Mutations in a minibinder directed at FtsE

The target is the cell division ATP-binding protein FtsE from Alphaproteobacteria.

Target sequence: MIEFTNVGLRYGHGPEILRDLNFRIEPGSFHFLTGPSGSGKTSLLRLLLLSLKPSRGNVTMFGRDVGALDHDALLDMRRHIGIVFQEFRLLDHLTTFENVALPLRVRGQPESAYRDNVTELLQWVGLGERMDAHPPLLSGGEKQRAAIARAVIGRPEILLADEPTGNVDPELSHKLVRLFVELNRLGTTIILATHELPLLDSFTYPRMTLTDGRVSFHD

Starting binder sequence: SKKKEKEKRRFEKKKREFLALIEFILQEFDEEMDDEAEEELEEIYEIIKKGNDPDDIREWYRKLRRFLKKYKKQFGKAAKILLKLLDNIYKNQ

Predicted structure:
Amino acid sequence: MIEFTNVGLRYGHGPEILRDLNFRIEPGSFHFLTGPSGSGKTSLLRLLLLSLKPSRGNVTMFGRDVGALDHDALLDMRRHIGIVFQEFRLLDHLTTFENVALPLRVRGQPESAYRDNVTELLQWVGLGERMDAHPPLLSGGEKQRAAIARAVIGRPEILLADEPTGNVDPELSHKLVRLFVELNRLGTTIILATHELPLLDSFTYPRMTLTDGRVSFHD
Amino acid sequence: SKKKEKEKRRFEKKKREFLALIEFILQEFDEEMDDEAEEELEEIYEIIKKGNDPDDIREWYRKLRRFLKKYKKQFGKAAKILLKLLDNIYKNQ
Repeated sequence: MIEFTNVGLRYGHGPEILRDLNFRIEPGSFHFLTGPSGSGKTSLLRLLLLSLKPSRGNVTMFGRDVGALDHDALLDMRRHIGIVFQEFRLLDHLTTFENVALPLRVRGQPESAYRDNVTELLQWVGLGERMDAHPPLLSGGEKQRAAIARAVIGRPEILLADEPTGNVDPELSHKLVRLFVELNRLGTTIILATHELPLLDSFTYPRMTLTDGRVSFHD
Repeated sequence: SKKKEKEKRRFEKKKREFLALIEFILQEFDEEMDDEAEEELEEIYEIIKKGNDPDDIREWYRKLRRFLKKYKKQFGKAAKILLKLLDNIYKNQ
């Protein structure tokens, strides 16, 4: 559960780029986030990721006031939030398996602890026969599915995506959105930022529209 | 020439690997890094992203290695693993 109460954001002494944000995102919901280029979509995603603090107002996440959290509590909360970016590079000298496992590996887990989970996730995202392939051997769509798998291997409750299909052809974009739909059916809260009209028209999820620094909701 | 094309391809591969590592660190350790560390890493990212000179690869490695050592406490146990990943990128052909 995410709640914004009178949230505003400015950088330095500039004008507010986000203003008077008042909304709630329910657990297990799916929203598209839309808006013109430069409307502040990435800044809104950064607030949701807890990597920016609002200039005014309150953010509540999982029933807790984010502004009142100490550093350790913020770190713990952040582990429930995953993000996928449009320009998402895999490490070419690592296999697909090793790339997807990397978040667990850097946290000190041995391969024996995560092997089955990573294998299962790779099969689920359609990369079961590509686990030993290095990224240069993957198609753009396969790279993006690997990037999504890496973002969700930690089992986040909230998954944010910033133009995750912007680098693939339209037919593959539809396929990748279905992966987010399946994650949502399993209980993950999804906010997917896109300006690709065919995707918005093909999927009947609510939209958050960011215009003039304000968010409106459309069913 | 084939030799110049192979060297250019190797350079671009190295550049992508450095960028990929930085992107992973920014994404995975965003909350562990304070604002100073994040800003410094983003500066290194931009330097590498704009770089087109193969002779700069050693300097990119040195900058990133120095960064990981400087902010070692923020990364905790991950610091050693990240340094190993960086070393493998640098010495890998």

All structures and binding outcomes described here are predicted from models of the complex rather than measured.

The first variant applies E28D to the starting design, which serves as the initial template. Binder Glu28, in helix 1, lies against target Pro103 and holds target Arg107 through a salt bridge and a backbone hydrogen bond. The variant scores below the template. Asp28 keeps the packing and the hydrogen bond but loses the salt bridge, suggesting that a side chain shorter by one methylene places its charge less well.

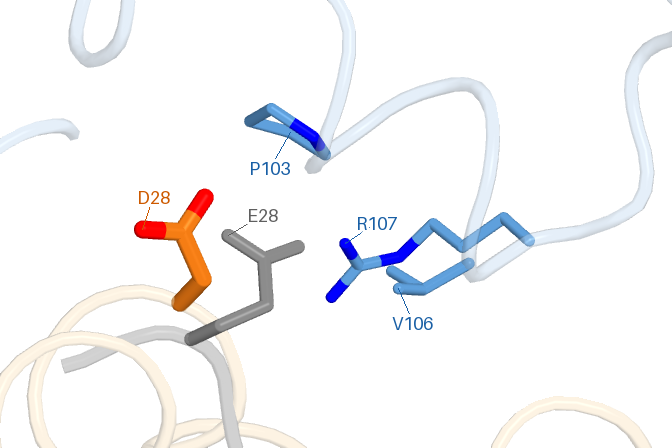
E28D beside target Pro103, Val106 and Arg107, with the old side chain in gray, the new one in orange and the target's residues in blue. These views use one predicted model apiece and draw its polar contacts as dashes; a bond that most other predictions lack is treated as absent in the text.

F29V replaces the next residue of helix 1, whose ring rests on target Val106 and Arg107. Computed binding is essentially unchanged, and the template is retained. Val29 only grazes Val106. Binder Glu28 and Glu32 lose their salt bridges to Arg107, and binder Gln27 its hydrogen bond to target Ile83, while binder Glu31 gains salt bridges to target Arg79 and Arg107. These new pairings may offset the losses.

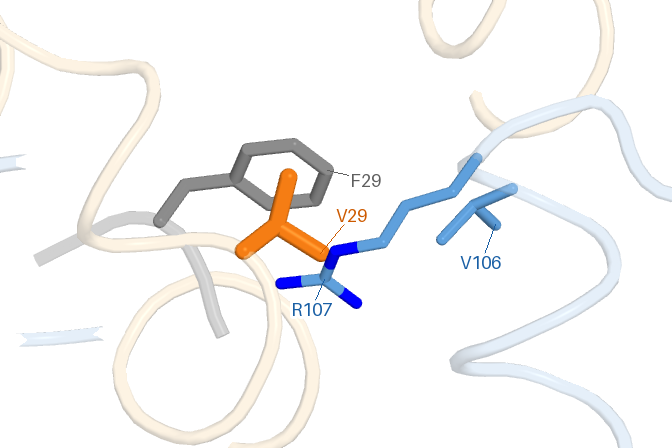
F29V with target Val106 and Arg107.

L19E+E28D combines the shortening of binder Glu28, the partner of target Pro103 and Arg107, with a mutation at helix 1 Leu19, which touches target Arg89. The calculation disfavors the pair. Glu19 forms a salt bridge with Arg89, but binder Tyr45 loses its hydrogen bond to that arginine. Asp28 keeps its bridge to Arg107 here, so a broken bridge cannot explain every result with aspartate, and neither mutation can be singled out.

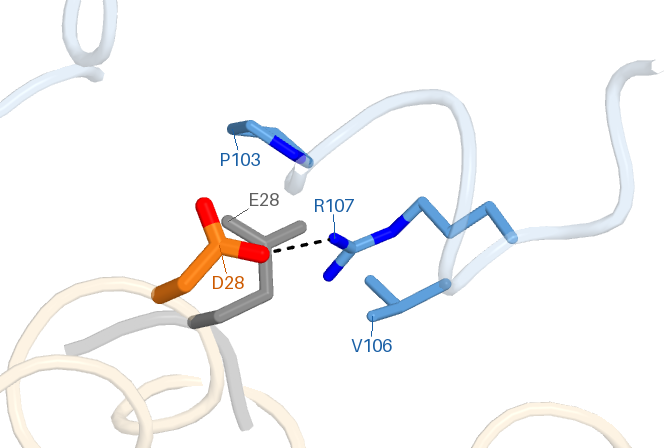
E28D, from L19E+E28D, with target Pro103, Val106 and Arg107.

A20V enlarges a helix 1 alanine that sits against target Arg89 and Leu91. The mutation is expected to reduce affinity. Val20 touches the same residues, but binder Leu19 and Tyr45 lose their interactions with Arg89, and binder Gln27 loses its hydrogen bond to target Ile83. The branched side chain probably needs more room than the site offers and shifts its neighbors.

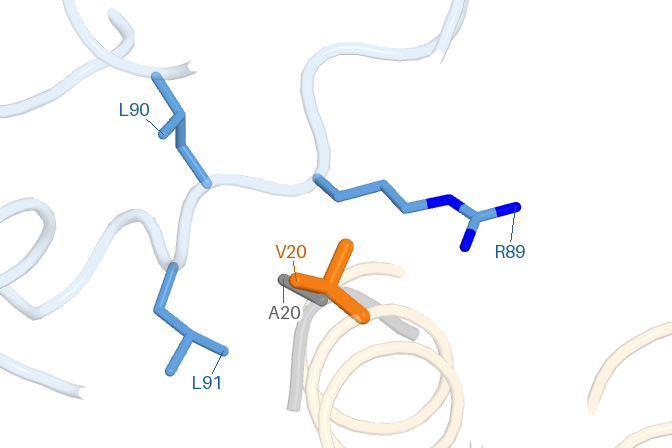
A20V next to target Arg89, Leu90 and Leu91.

L21Y+E31D alters two helix 1 residues: Leu21, which brushes target Leu91, and Glu31, which contacts target Leu75 and forms a salt bridge with target Arg78. Computed binding goes down. Tyr21 remains marginal, while Asp31 keeps Leu75 and trades Arg78 for target Arg79. Binder Ala20 also loses Leu91, and binder Tyr45 its hydrogen bond to target Arg89. Reduced reach at position 31 may contribute, though the bulkier tyrosine could also be responsible.

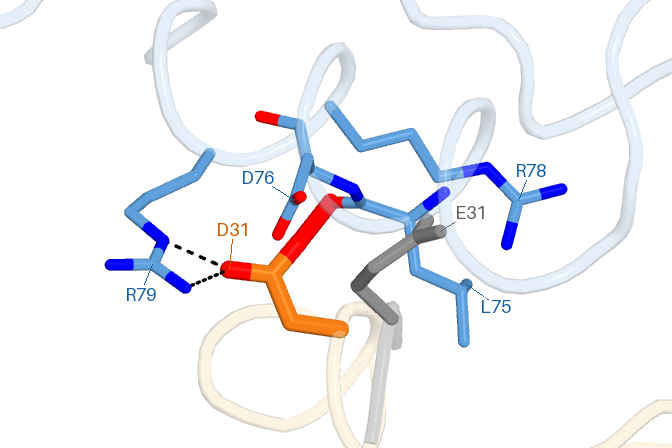
E31D near target Leu75, Arg78 and Arg79, with the old binder superimposed on the new pose.

In L85F+N92E, the binder residues replaced are Leu85 of helix 4, which packs against target Leu94 and Leu102, and Asn92, a loop residue in faint contact with target His93. This variant scores far below the template. It yields no reliable binding pose, so its contacts cannot be assigned. A phenyl ring might crowd the target leucines, but its effect is not separated from that of the added charge.

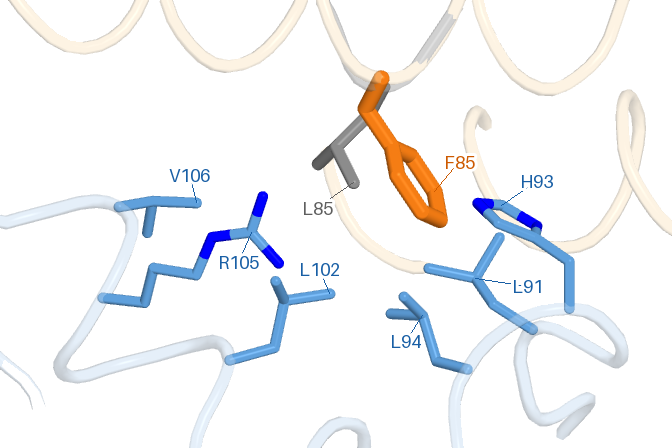
L85F superimposed on the earlier design's pose, near target His93, Leu94 and Leu102.

F29W+I89V mutates binder Phe29, which covers target Val106 and Arg107, and Ile89 of helix 4, which meets target His93. A large reduction in affinity is expected. The binder cannot be placed with confidence. An oversized indole and thinner packing against His93 are both plausible causes.

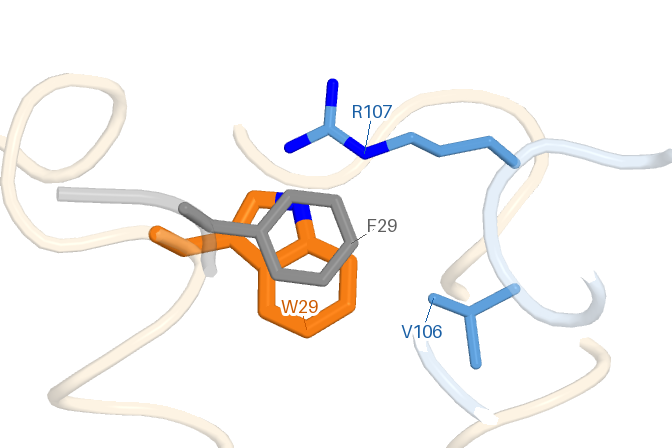
F29W alongside target Val106 and Arg107.

E28R reverses the charge of the binder glutamate that contacts target Pro103 and pairs with target Arg107. The calculation strongly disfavors it and finds no dependable arrangement of the complex. The loss belongs to this mutation alone, and it likely arises because a longer, positive side chain faces Arg107, replacing attraction with repulsion.

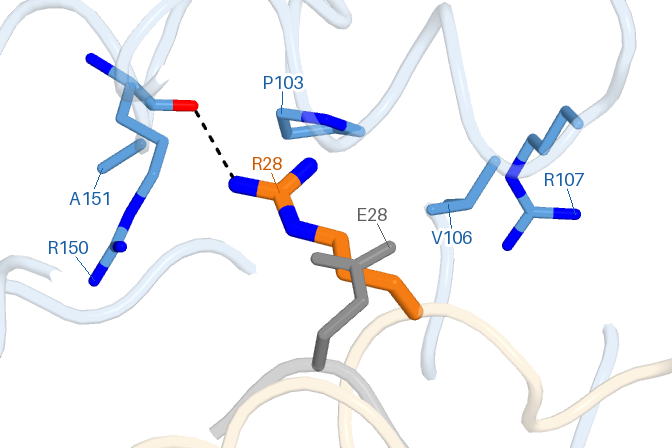
E28R among target Pro103, Val106, Arg107 and Arg150.

E17M+F29D changes two positions in helix 1. Binder Glu17 hydrogen bonds to target His93 and to the backbone of target Asp92 and His93, while lying close to the like charge of Asp92; binder Phe29 rests on target Val106 and Arg107. Computed binding drops sharply, and the pose is uncertain. Methionine cannot reproduce the glutamate's hydrogen bonds, and aspartate is a poor partner for a valine, so either mutation could account for the drop.

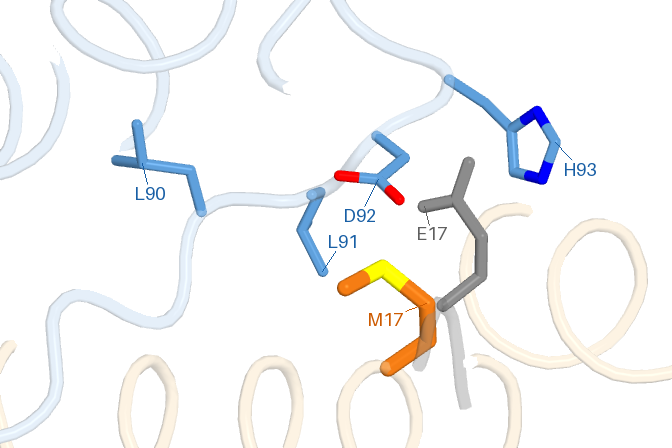
E17M near target Leu91, Asp92 and His93.

E28D+L85Q shortens the binder acid facing target Pro103 and Arg107 and puts an amide where binder Leu85 meets target Leu94 and Leu102. The combination scores far below the template, with no trustworthy model of its contacts. Because E28D alone costs less, Gln85 probably adds to the penalty by bringing a polar group onto a hydrophobic patch.

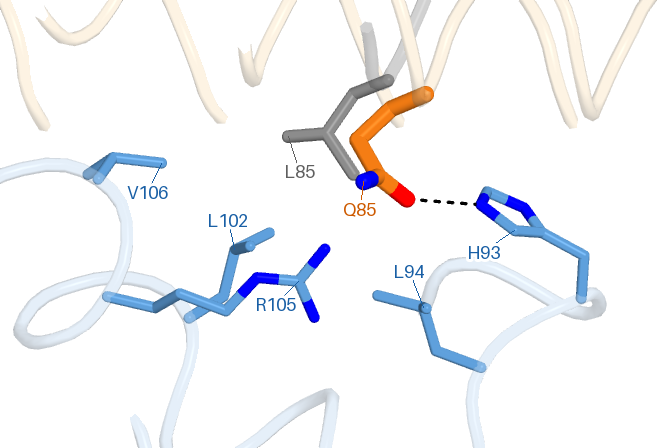
L85Q with target Leu94, Leu102 and Val106.

I81V trims a helix 4 isoleucine that touches target Val106. The variant scores about level with the template and is not adopted. Val81 still reaches Val106 and also contacts target Arg105, so the smaller branched side chain appears sufficient.

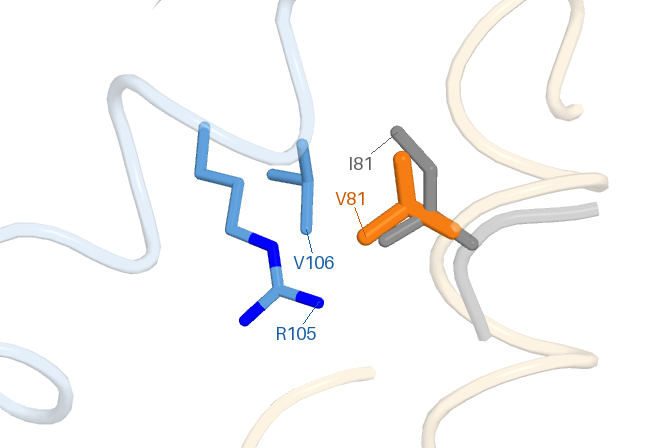
I81V beside target Arg105 and Val106.

E17T+Q27L replaces binder Glu17, with its hydrogen bonds at target Asp92 and His93, and Gln27 of the same helix, which hydrogen bonds to the backbone of target Ile83 and lies against Ile83, Phe85 and Phe88. The pair is expected to enhance affinity and becomes the template. Thr17 simply packs against His93. Leu27 keeps the hydrophobic contacts and makes a backbone hydrogen bond to target Arg78. Elsewhere, binder Lys13 gains contact with Asp92 and binder Ala78 leaves target Val106. Relief of repulsion near Asp92 and a better match to the nonpolar patch are both reasonable explanations, but neither mutation is tested alone.

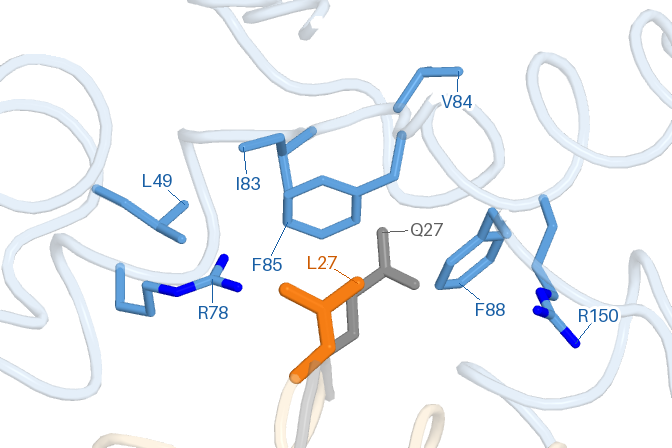
Q27L among target Arg78, Ile83, Phe85 and Phe88.

On the new template, I89V removes one carbon from the helix 4 residue that leans on target His93. Computed binding goes down. Val89 still touches His93, so the contacts do not explain the result. Looser packing or valine's lower helix propensity may be involved.

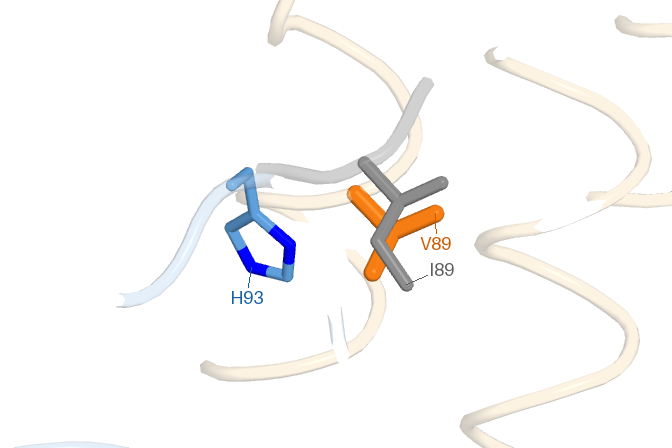
I89V with target His93.

E28R is now applied to this template, in which binder Glu28 packs against target Pro103 and Arg107 and retains its salt bridge and backbone hydrogen bond to the latter. The mutation is again strongly disfavored, leaving no credible pose. The same result in two backgrounds supports the inference that this arginine-rich surface repels a positive side chain at position 28.

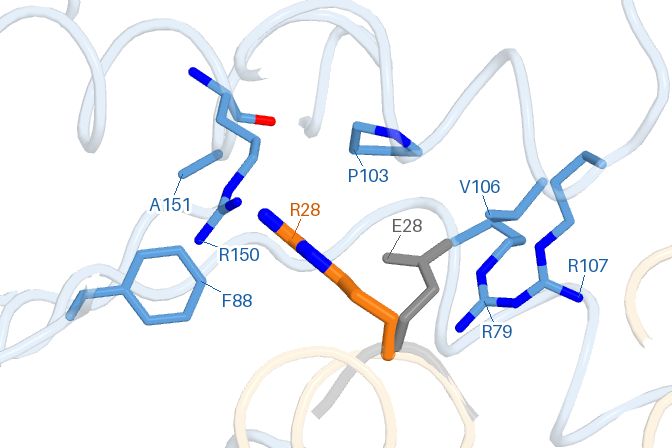
E28R superimposed on the earlier design's pose, with target Arg79, Pro103, Arg107 and Arg150.

N88G removes a helix 4 side chain that only skims target His93. The calculation shows no clear preference, and the template stands. Gly88 has no persistent contact with the target, consistent with a position that contributes little to the interface.

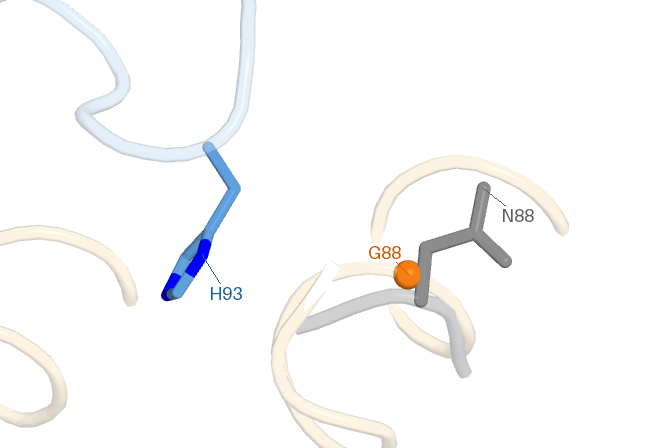
N88G near target His93.

I81Y introduces an aromatic ring at binder Ile81, which in this template contacts target Arg105 and Val106. The variant scores below the template. Tyr81 keeps both partners and adds target Leu102, so lost contacts at this position are not the cause. Since valine was tolerated earlier, the ring may simply be too bulky to fit comfortably.

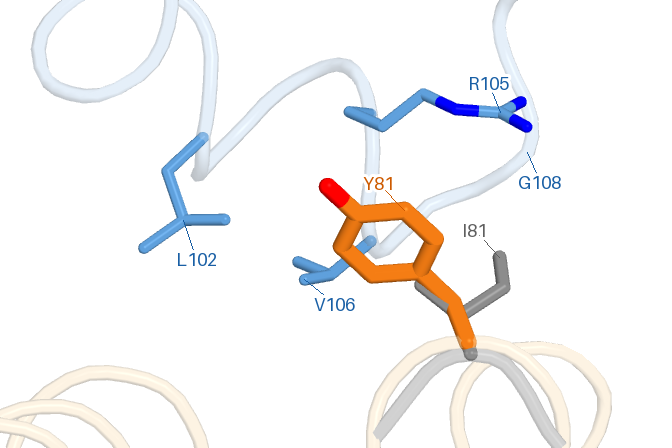
I81Y with target Leu102, Arg105 and Val106.

E31L replaces a helix 1 glutamate that, in this template, lies against target Leu50, Leu75 and Arg78 without forming a salt bridge. Computed binding goes up by a large margin, and the mutation is kept. Leu31 retains those contacts and adds target Leu74. Binder Lys13 gains contact with target His93, binder Thr17 a hydrogen bond to it, and binder Glu28 takes over the salt bridge to target Arg79 from binder Glu32. Glu28 no longer touches target Pro103, nor binder Leu85 target Leu102. The likely reason for the gain is that a hydrophobic side chain suits this cluster of leucines better than an unpaired carboxylate, which is costly to remove from water.

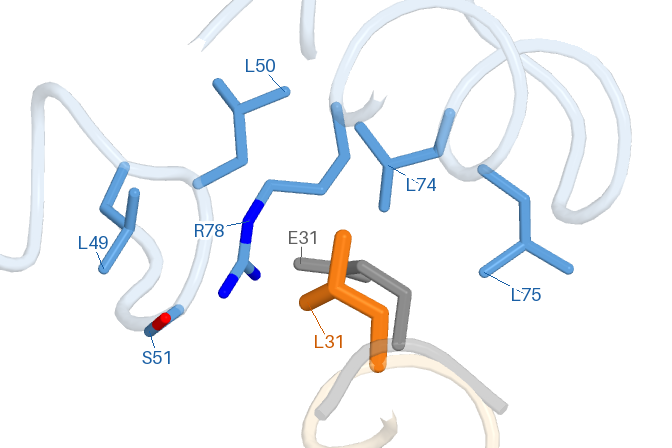
E31L among target Leu50, Leu74, Leu75 and Arg78.

The best design overall carries E17T+Q27L+E31L. It scores far above the starting design, and its interface is predicted with confidence.

Final binder sequence: SKKKEKEKRRFEKKKRTFLALIEFILLEFDLEMDDEAEEELEEIYEIIKKGNDPDDIREWYRKLRRFLKKYKKQFGKAAKILLKLLDNIYKNQ

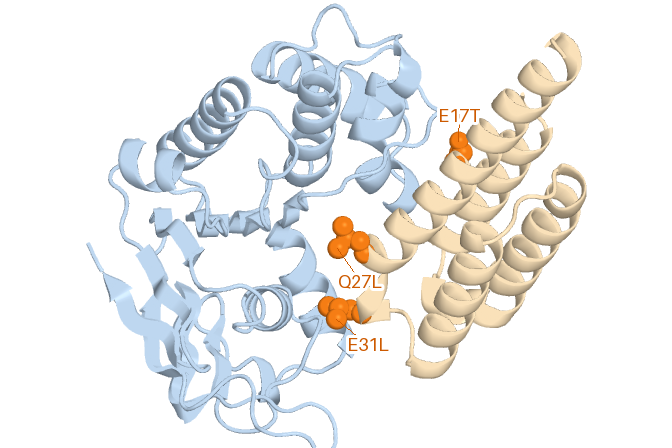
The whole final complex, with the target in pale blue, the binder in pale orange and the side chains that differ from the start as orange spheres.

The predictions favor a binder whose helix 1 presents hydrophobic side chains to the nonpolar patches of FtsE and acids to the surrounding arginines. The clearest gain is leucine at binder position 31, against target Leu50, Leu74 and Leu75. Leucine at 27, against target Ile83 and Phe85, is favored jointly with threonine at 17, beside target His93. Glutamate is preferred at 28, facing target Arg107 and Arg79, and a small alanine at 20. The modeled interface also includes binder residues never mutated here: Phe24 against target Leu102, Pro103 and Val106, and Arg16, Glu23 and Asp30 paired with target Asp92, Arg89 and Arg78, respectively.

In binder helix 4, the calculation favors aliphatic residues: isoleucine or valine at 81, isoleucine at 89 and probably leucine at 85. Position 88 tolerates glycine, and position 29 of helix 1 tolerates valine. The predictions argue most clearly against arginine at 28, and also against aspartate at 28, valine at 20 or 89, and tyrosine at 81. Tryptophan or aspartate at 29 and phenylalanine or glutamine at 85 warrant caution as well, although the evidence against them comes only from paired mutations.